Interviewer: What is the target, and where does the binder sit?

Designer: It is a lipocalin-like domain-containing protein from Formosa. An antibody Fv sits against several strands and the neighbouring loops and helix, a surface mixing hydrophobic and charged side chains. All structures and binding effects here are predicted, not measured.

Interviewer: The target sequence is: MKHLFIILIAVICFSCNSDDDGARNTTFHTPTWIQGTWYVQGSTNLSGVKFTTDDFCEIESGTETCYKNIADQSNGYIFVDEDIISDTEYEFELEYEGEPGVEREVEFHFRKISETQMVSIEDGIERVTYTKQ

The starting binder is: VH: DVQLQESGPSLVKPSQTLSLTCSVTGDSISSGDWSWIRKFPGNRLEYMGYVDKDGDTFYNPSLKSRISITRDTSKNQYYLDLNSVTTEDTATYYCANEAFDYWGQGTLVTVSA VL: DIVLTQSPATLSVTPGNSVSLSCRASQSVLDALHWYQQKSHESPRLLIKYADERISGIPSRFSGSGSGTDFTLSINSVETEDFGMYFCQQDFVYPYTFGGGTKLEIK

Predicted complex (target, then binder):
């Protein structure tokens, strides 16, 4: 089950603050434990996820889609919002503007089980176990 | 409710410019984004481009040197111009809003000598 | 460009039976995949937006599922008014693209 909700964004003045606060982000700050290629446990298919230092990719039937370049080339219409970056969890959202002025998001949440296993979390429920390659 | 209607010639000669009008009622075109789509013989749909609420345009790269989408907010109309047409541009042309929940009826344009 | 591959190209069904139509994307489009119906001599009609969100006024026998690269439109208990063309469309990355369509016809 995917998380789907609609966010209305008000236009905000970006020149008002000197802090390193969140301008729209198109990259990933992946924790070291998650970096690598992970396939769905117990499956003979080539479905899984891949993380590098700054990128997230989905692998479906051997086809790899990596989101950093897609977001970079979107002129701010596709961006990344990271909620949890820790030694045991990584949670982030890919956000995009579906209808004018309306953002949509897809949440990704992973919890470390061991050095070679992690589980995805959807709606607070553990769903898919992955094995690191 | 929003209604869209295409109008323009049904026959255009090769090398000429295909020009179509979309008339919008039930909403102001200055408050939304408006698109052109075409359907070729054989049921292939192609997204052509849009004009946004600020009057800025975005075009399918396959058409970018030939296409122009403009609007006249005082008439509540927007327009398609497709330059240098060939017989491969024969299609049914639709106007639609950006969300594609409102479509015009479509107009068949044949490109033939 | 993202290629959307619809299968089967033609699906023959007796009214009252259920069917599933497939749309596969050449790369992930997240949930930015939409389904349209087009009957002869009519404009496309939006049925499902964002993979599974049925448009108001569309009968509940239509449902959508999937994310990423694999999407399905399901029609439970097909009615005679359902025959026609069905298209998927993505608007995740530009240029927006449509699938080649599935023709649903009476068996």
């Amino acid at each position: 089950m995917k998380h789907l909700f609609i966010i209305l964004i008000a236009v905000i003045c970006f020149s008002c603050n000197s802090d390193d606060d969140g301008a729209r982000n198109t990259t990933f700050h992946t924790p070291t434990w998650i970096q690598g290629t992970w396939y769905v446990q117990g499956s003979t298919n080539l479905s899984g996820v891949k993380f590098t230092t700054d990128d997230f990719c989905e692998i479906e039937s051997g086809t790899e889609t990596c989101y950093k370049n897609i977001a970079d080339q979107s002129n701010g219409y596709i961006f990344v919002d990271e909620d949890i970056i820790s030694d045991t969890e990584y949670e982030f959202e890919l956000e995009y503007e579906g209808e004018p002025g309306v953002e949509r998001e897809v949440e990704f949440h992973f919890r470390k089980i061991s050095e070679t296993q992690m589980v995805s979390i959807e709606d607070g429920i553990e769903r898919v176990t992955y094995t690191k390659q | 409710d929003v209604q869209l209607q295409e109008s323009g010639p049904s026959l255009v000669k090769p090398s000429q410019t295909l020009s179509l009008t979309c008339s919008v009622t039930g909403d102001s075109i200055s408050s939304g984004d408006w698109s052109w789509i075409r359907k070729f013989p054989g049921n292939r749909l192609e997204y052509m481009g849009y004009v946004d609420k600020d009057g800025d345009t975005f075009y399918n790269p396959s058409l970018k040197s030939r296409i122009s989408i403009t609007r006249d907010t005082s008439k509540n109309q927007y327009y398609l111009d497709l330059n240098s047409v060939t017989t491969e541009d024969t299609a049914t042309y639709y106007c639609a809003n950006e969300a594609f929940d409102y479509w015009g009826q479509g107009t068949l344009v044949t490109v033939s000598a | 460009d993202i290629v959307l591959t619809q299968s089967p190209a033609t699906l023959s069904v007796t009214p009252g039976n259920s069917v599933s139509l497939s749309c596969r994307a050449s790369q992930s489009v997240l949930d930015a995949l939409h389904w349209y119906q087009q009957k002869s001599h009519e404009s496309p009609r939006l049925l499902i937006k964002y993979a599974d969100e049925r448009i108001s006024g569309i009968p509940s026998r239509f449902s959508g599922s999937g994310s990423g690269t694999d999407f399905t439109l399901s029609i439970n208990s097909v009615e005679t008014e359902d025959f026609g063309m069905y298209f998927c469309q993505q608007d995740f990355v530009y240029p927006y693209t449509f699938g080649g369509g599935t023709k649903l016809e009476i068996k």

HC and LC mark the binder's heavy and light chains, each numbered sequentially. LC Q27 rests against target T65. What would you expect LC Q27W to do to binding, if anything?

Designer: Probably weaken it greatly. No reliable binding pose emerges, perhaps because the bulky indole lacks room.

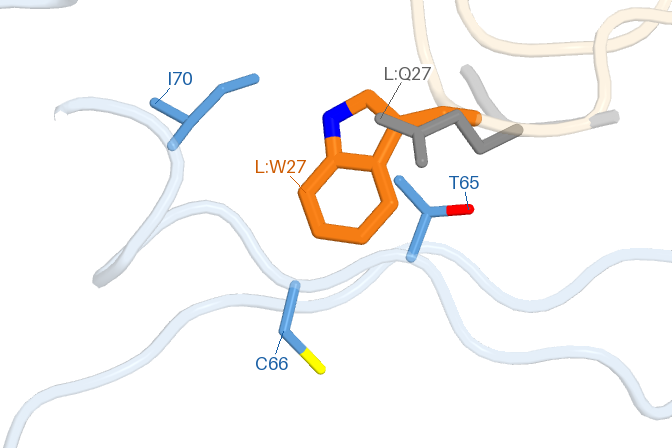
LC Q27W near target T65, C66 and I70, with the old side chain gray, the new one orange and target residues blue. The close-ups each come from a single predicted structure, whose polar contacts are dashed; only those that persist from model to model count as bonds in the text.

Interviewer: LC K49 forms a salt bridge with target E99, while LC Y50 contacts target Y96, G98, R104 and the E99 backbone. Would LC K49R with LC Y50E strengthen the grip?

Designer: No, the predicted grip is far weaker, and the pose uncertain. Trading a ring for a carboxylate near target E99 may hurt, though either mutation could be responsible.

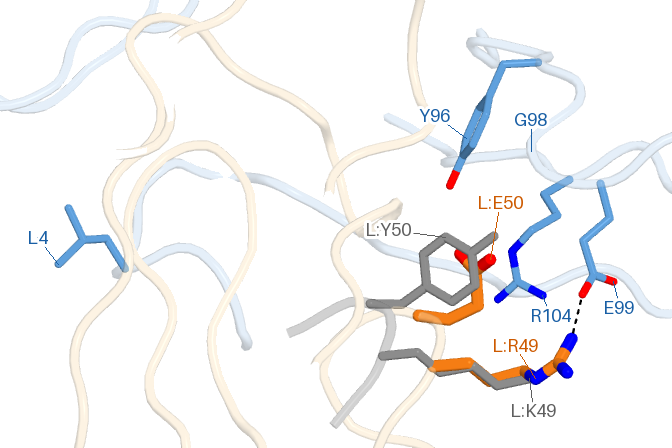
LC K49R and Y50E with target Y96, G98, E99 and R104.

Interviewer: LC S28 hydrogen-bonds to target E58, Y67 and, through its backbone, T65. LC V93 grazes target I70 and I78. What do LC S28R and V93Y do to the complex?

Designer: Weaken it sharply in the model, leaving no dependable pose. Both side chains grow, so crowding is plausible.

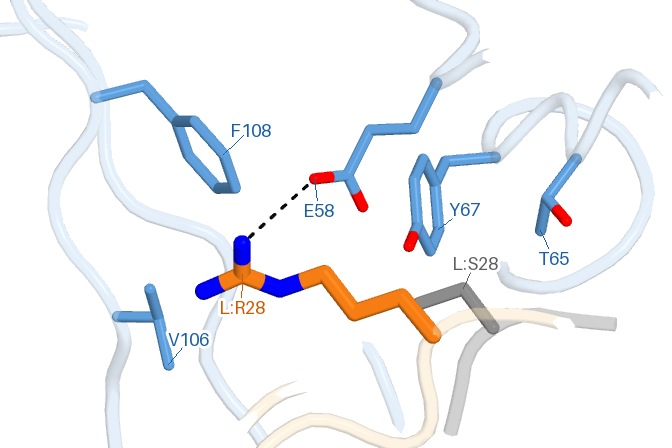
LC S28R with target E58, T65 and Y67.

Interviewer: Neither HC E98 nor LC Y96 touches the target consistently. Would HC E98G with LC Y96W tighten or loosen the grip?

Designer: Tighten it greatly, by prediction, so this mutant becomes the parent sequence. The pose shifts: LC W96 meets target G98, while HC D33 and HC Y50 reach target P100. LC Y50 now hydrogen-bonds to target E99's side chain instead of its backbone and leaves target G98, and LC Q27 eases off target T65. The larger ring and the removal of an acid near target E99 may both help.

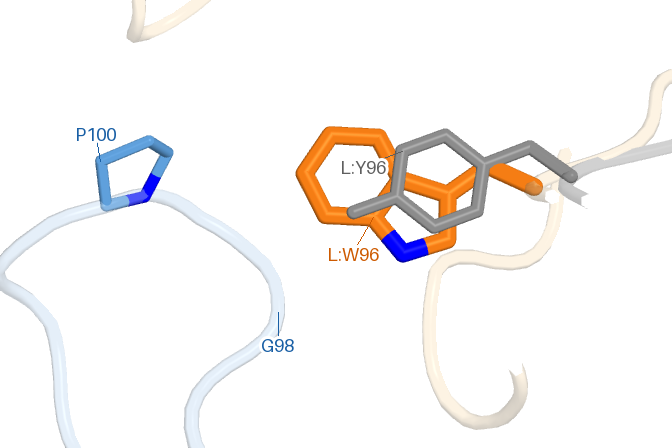
LC Y96W with target G98 and P100.

Interviewer: LC V93 now just brushes target I70. What would you expect from LC V93N?

Designer: Probably much weaker binding, with no trustworthy pose. So faint a contact doesn't explain the loss.

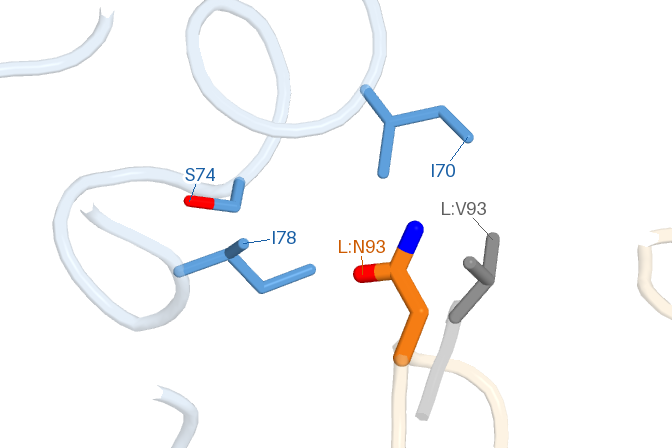
LC V93N, laid onto the earlier design's pose, with target I70, S74 and I78.

Interviewer: LC Q27 skims target T65 and I70, and LC S28 hydrogen-bonds to target T65 and Y67. Would LC Q27L with S28L strengthen the grip?

Designer: No, predicted binding falls steeply and the placement becomes unreliable. Leucine lacks serine's hydrogen-bonding hydroxyl, which may be part of the cause.

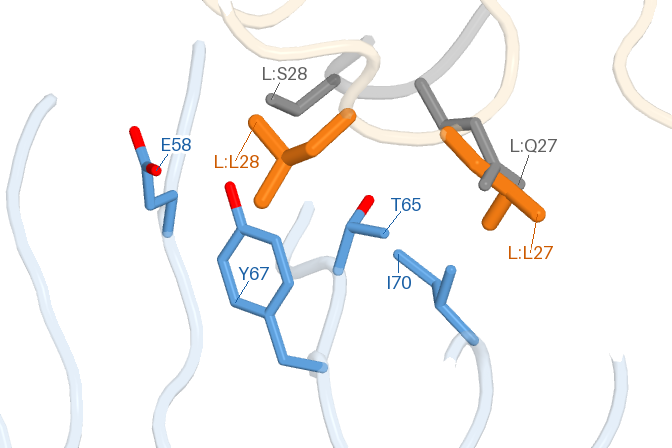
LC Q27L and S28L with target E58, T65, Y67 and I70.

Interviewer: What does LC Q27L do to the complex when paired with LC K49Y, which replaces the lysine bridging to target E99?

Designer: Weakens it greatly, as modelled. LC L27 only grazes target E64 and T65, as LC Y49 does target K2 and H3. Target E99 loses both the salt bridge and its hydrogen bond with LC Y50, and LC D70 approaches the like-charged target E60. Any of these could contribute.

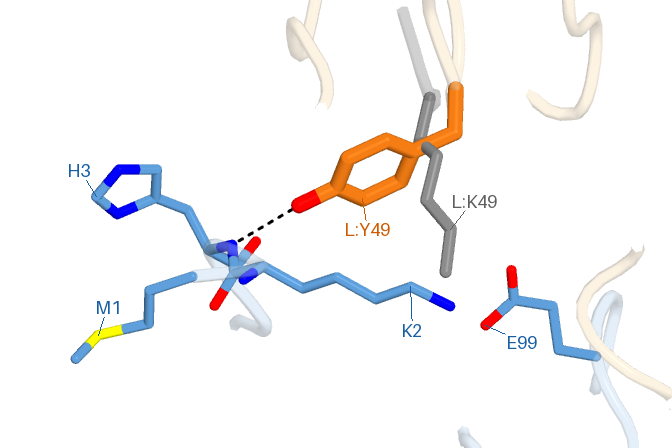
LC K49Y with target K2, H3 and E99.

Interviewer: LC E53 pairs with target R104, and LC F92 nestles among target Y67, I70, I78 and Y96. Would LC E53D with F92V tighten or loosen the grip?

Designer: Loosen it severely in the prediction, with no convincing pose. Both replacements are shorter and may fall short of their partners, but their effects can't be separated.

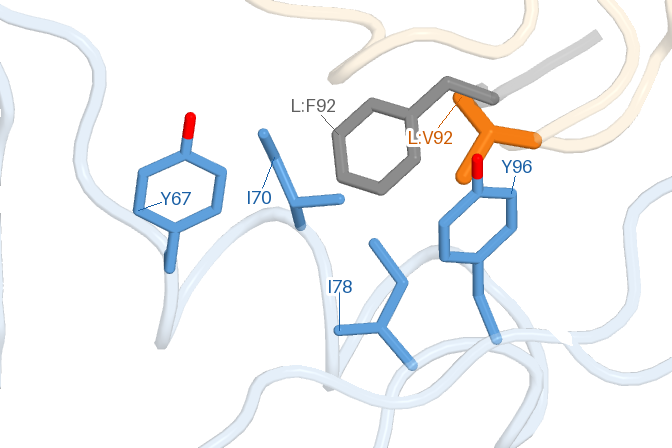
LC F92V with target Y67, I70, I78 and Y96.

Interviewer: HC Y50 lies against target P100. LC Y50 hydrogen-bonds to target E99 and leans on target R104. What would you expect from HC Y50M with LC Y50R?

Designer: Probably a large loss of binding. HC M50 keeps the proline contact and HC F58 gains one with target Y77, but LC R50 puts positive charge beside target R104. That target arginine loses its salt bridges to LC D31 and E53, suggesting repulsion. LC D91 also loses its hydrogen bond to target E99's backbone.

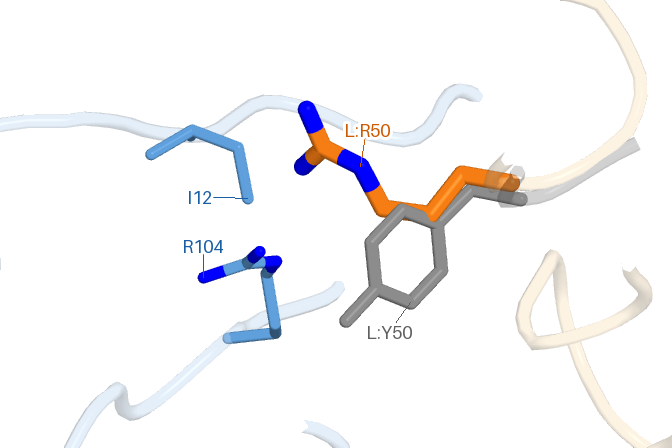
LC Y50R with target I12 and R104, the old binder laid onto the new pose.

Interviewer: LC L30 sits against target Y67, L94, Y96 and V106. Would LC L30Q strengthen the grip?

Designer: No, the computed grip is far weaker, and no pose is credible. A polar amide probably suits this hydrophobic patch poorly, since burying it sacrifices hydrogen bonds to water.

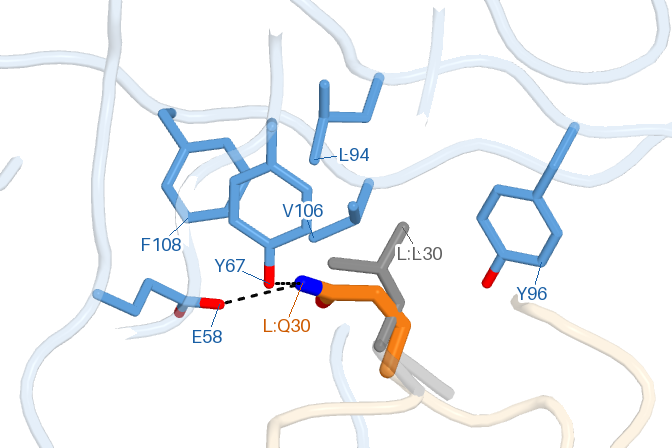
LC L30Q with target Y67, L94, Y96 and V106.

Interviewer: HC A99 lightly touches target E99. LC D91 contacts target G98 and hydrogen-bonds to target E99's backbone. What do HC A99S and LC D91S do to the complex?

Designer: Strengthen it in the model, and both enter the parent sequence. HC S99 remains a marginal contact, while LC S91 hydrogen-bonds to target G98's backbone. LC Y50 regains target G98, and LC W96 adds target E99. Removing negative charge near that glutamate may help, though neither mutation is seen alone.

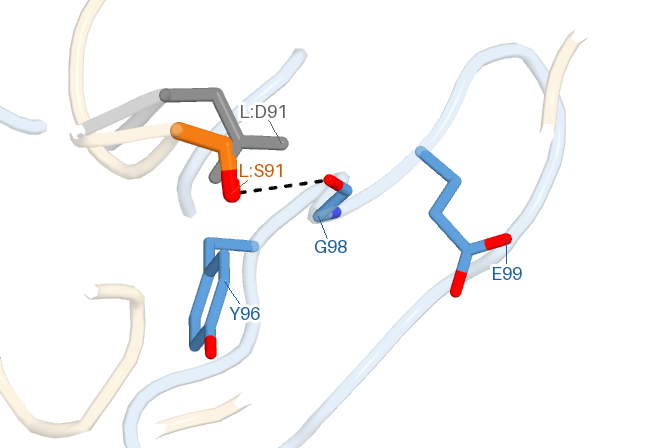
LC D91S with target Y96, G98 and E99.

Interviewer: HC D33 rests on target P100, and LC Q27 still skims target T65 and I70. Would HC D33V with LC Q27N tighten or loosen the grip?

Designer: Loosen it, the prediction says. HC V33 keeps the proline contact, and LC N27 brushes target E64 and T65, so the contacts offer no clear reason.

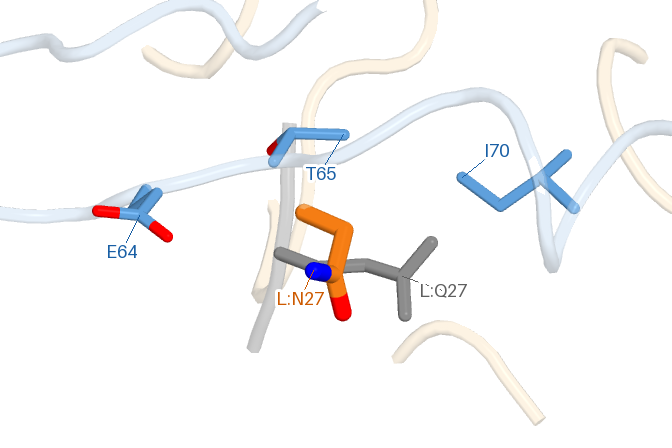
LC Q27N with target E64, T65 and I70.

Interviewer: LC Y94 lies against target Y77 and hydrogen-bonds to target E97. What would you expect LC Y94R to do to binding?

Designer: Probably strengthen it, so it joins the parent sequence. Arginine keeps the contact with target Y77 and forms a salt bridge with target E97. Adding a complementary charge without losing packing likely explains the gain.

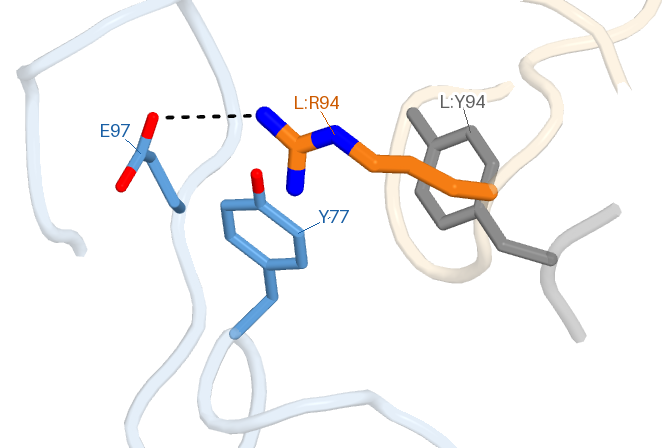
LC Y94R with target Y77 and E97.

Interviewer: LC S91 touches target G98 and hydrogen-bonds to its backbone. Would LC S91R strengthen the grip?

Designer: No, predicted binding stays roughly where it was, and serine remains. Arginine keeps both contacts, LC R94 gains a hydrogen bond to target E97's backbone, and LC D70 is no longer close to target E60, all without net benefit. Size may matter little at this position.

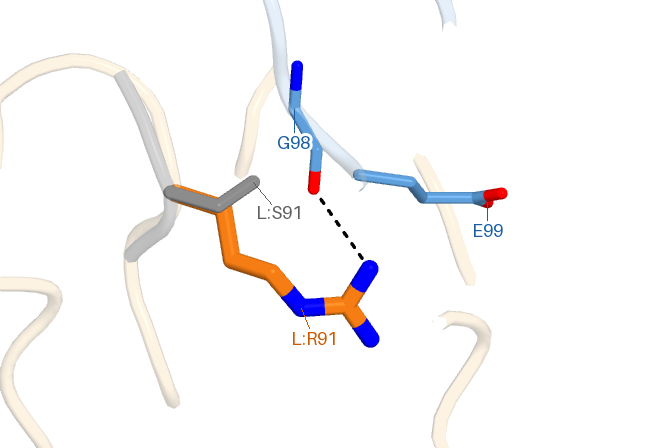
LC S91R with target G98 and E99.

Interviewer: HC D33 still rests on target P100. What does HC D33S do to the strength of the complex?

Designer: Nothing notable is predicted, so the parent sequence stands. Serine also contacts the proline, suggesting that the negative charge is dispensable.

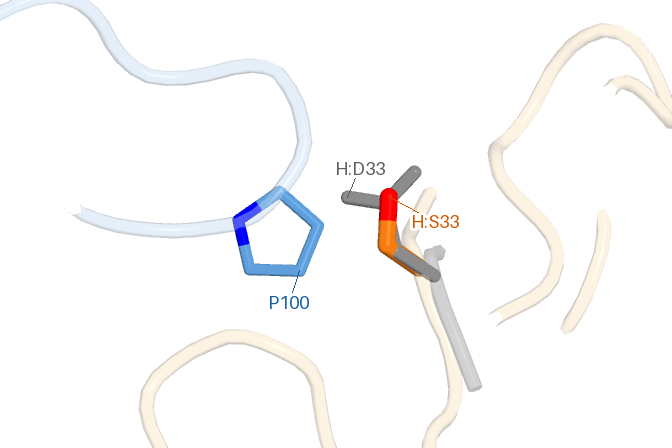
HC D33S with target P100.

Interviewer: Which design is best overall?

Designer: The one carrying HC E98G and A99S with LC D91S, Y94R and Y96W, predicted to bind far better than the start: VH: DVQLQESGPSLVKPSQTLSLTCSVTGDSISSGDWSWIRKFPGNRLEYMGYVDKDGDTFYNPSLKSRISITRDTSKNQYYLDLNSVTTEDTATYYCANGSFDYWGQGTLVTVSA VL: DIVLTQSPATLSVTPGNSVSLSCRASQSVLDALHWYQQKSHESPRLLIKYADERISGIPSRFSGSGSGTDFTLSINSVETEDFGMYFCQQSFVRPWTFGGGTKLEIK

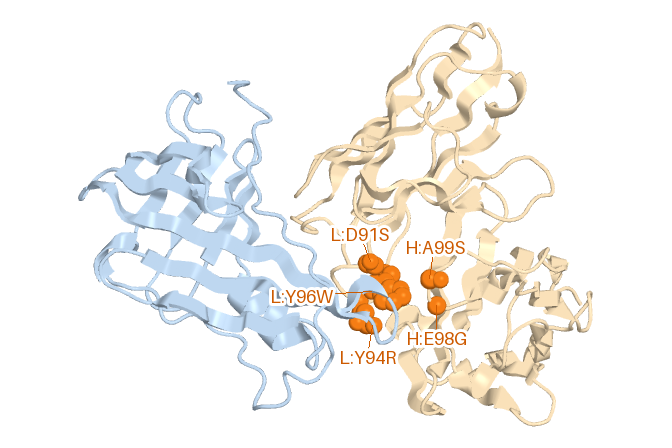
The whole final complex, with the target pale blue, the binder pale orange and side chains that differ from the start as orange spheres.

Interviewer: What does this target want from a binder?

Designer: The predictions favor an interface carried mainly by the light chain. Hydrophobic LC L30 and aromatic LC F92 cover the patch around target Y67 and Y96, with small, polar LC S28 hydrogen-bonding alongside. Charges are matched locally: acidic LC D31 and E53 face target R104, and basic LC R94 faces target E97.

Around target G98 to P100, they favor aromatic LC Y50, LC W96 and HC Y50, with non-acidic residues at HC 98 and LC 91, although much of that evidence comes from paired mutations. They disfavor polar amides at LC 30 and 93 and tryptophan at LC 27. Less certainly, they also argue against enlarging LC S28, shrinking LC F92 or putting either charge at LC 50.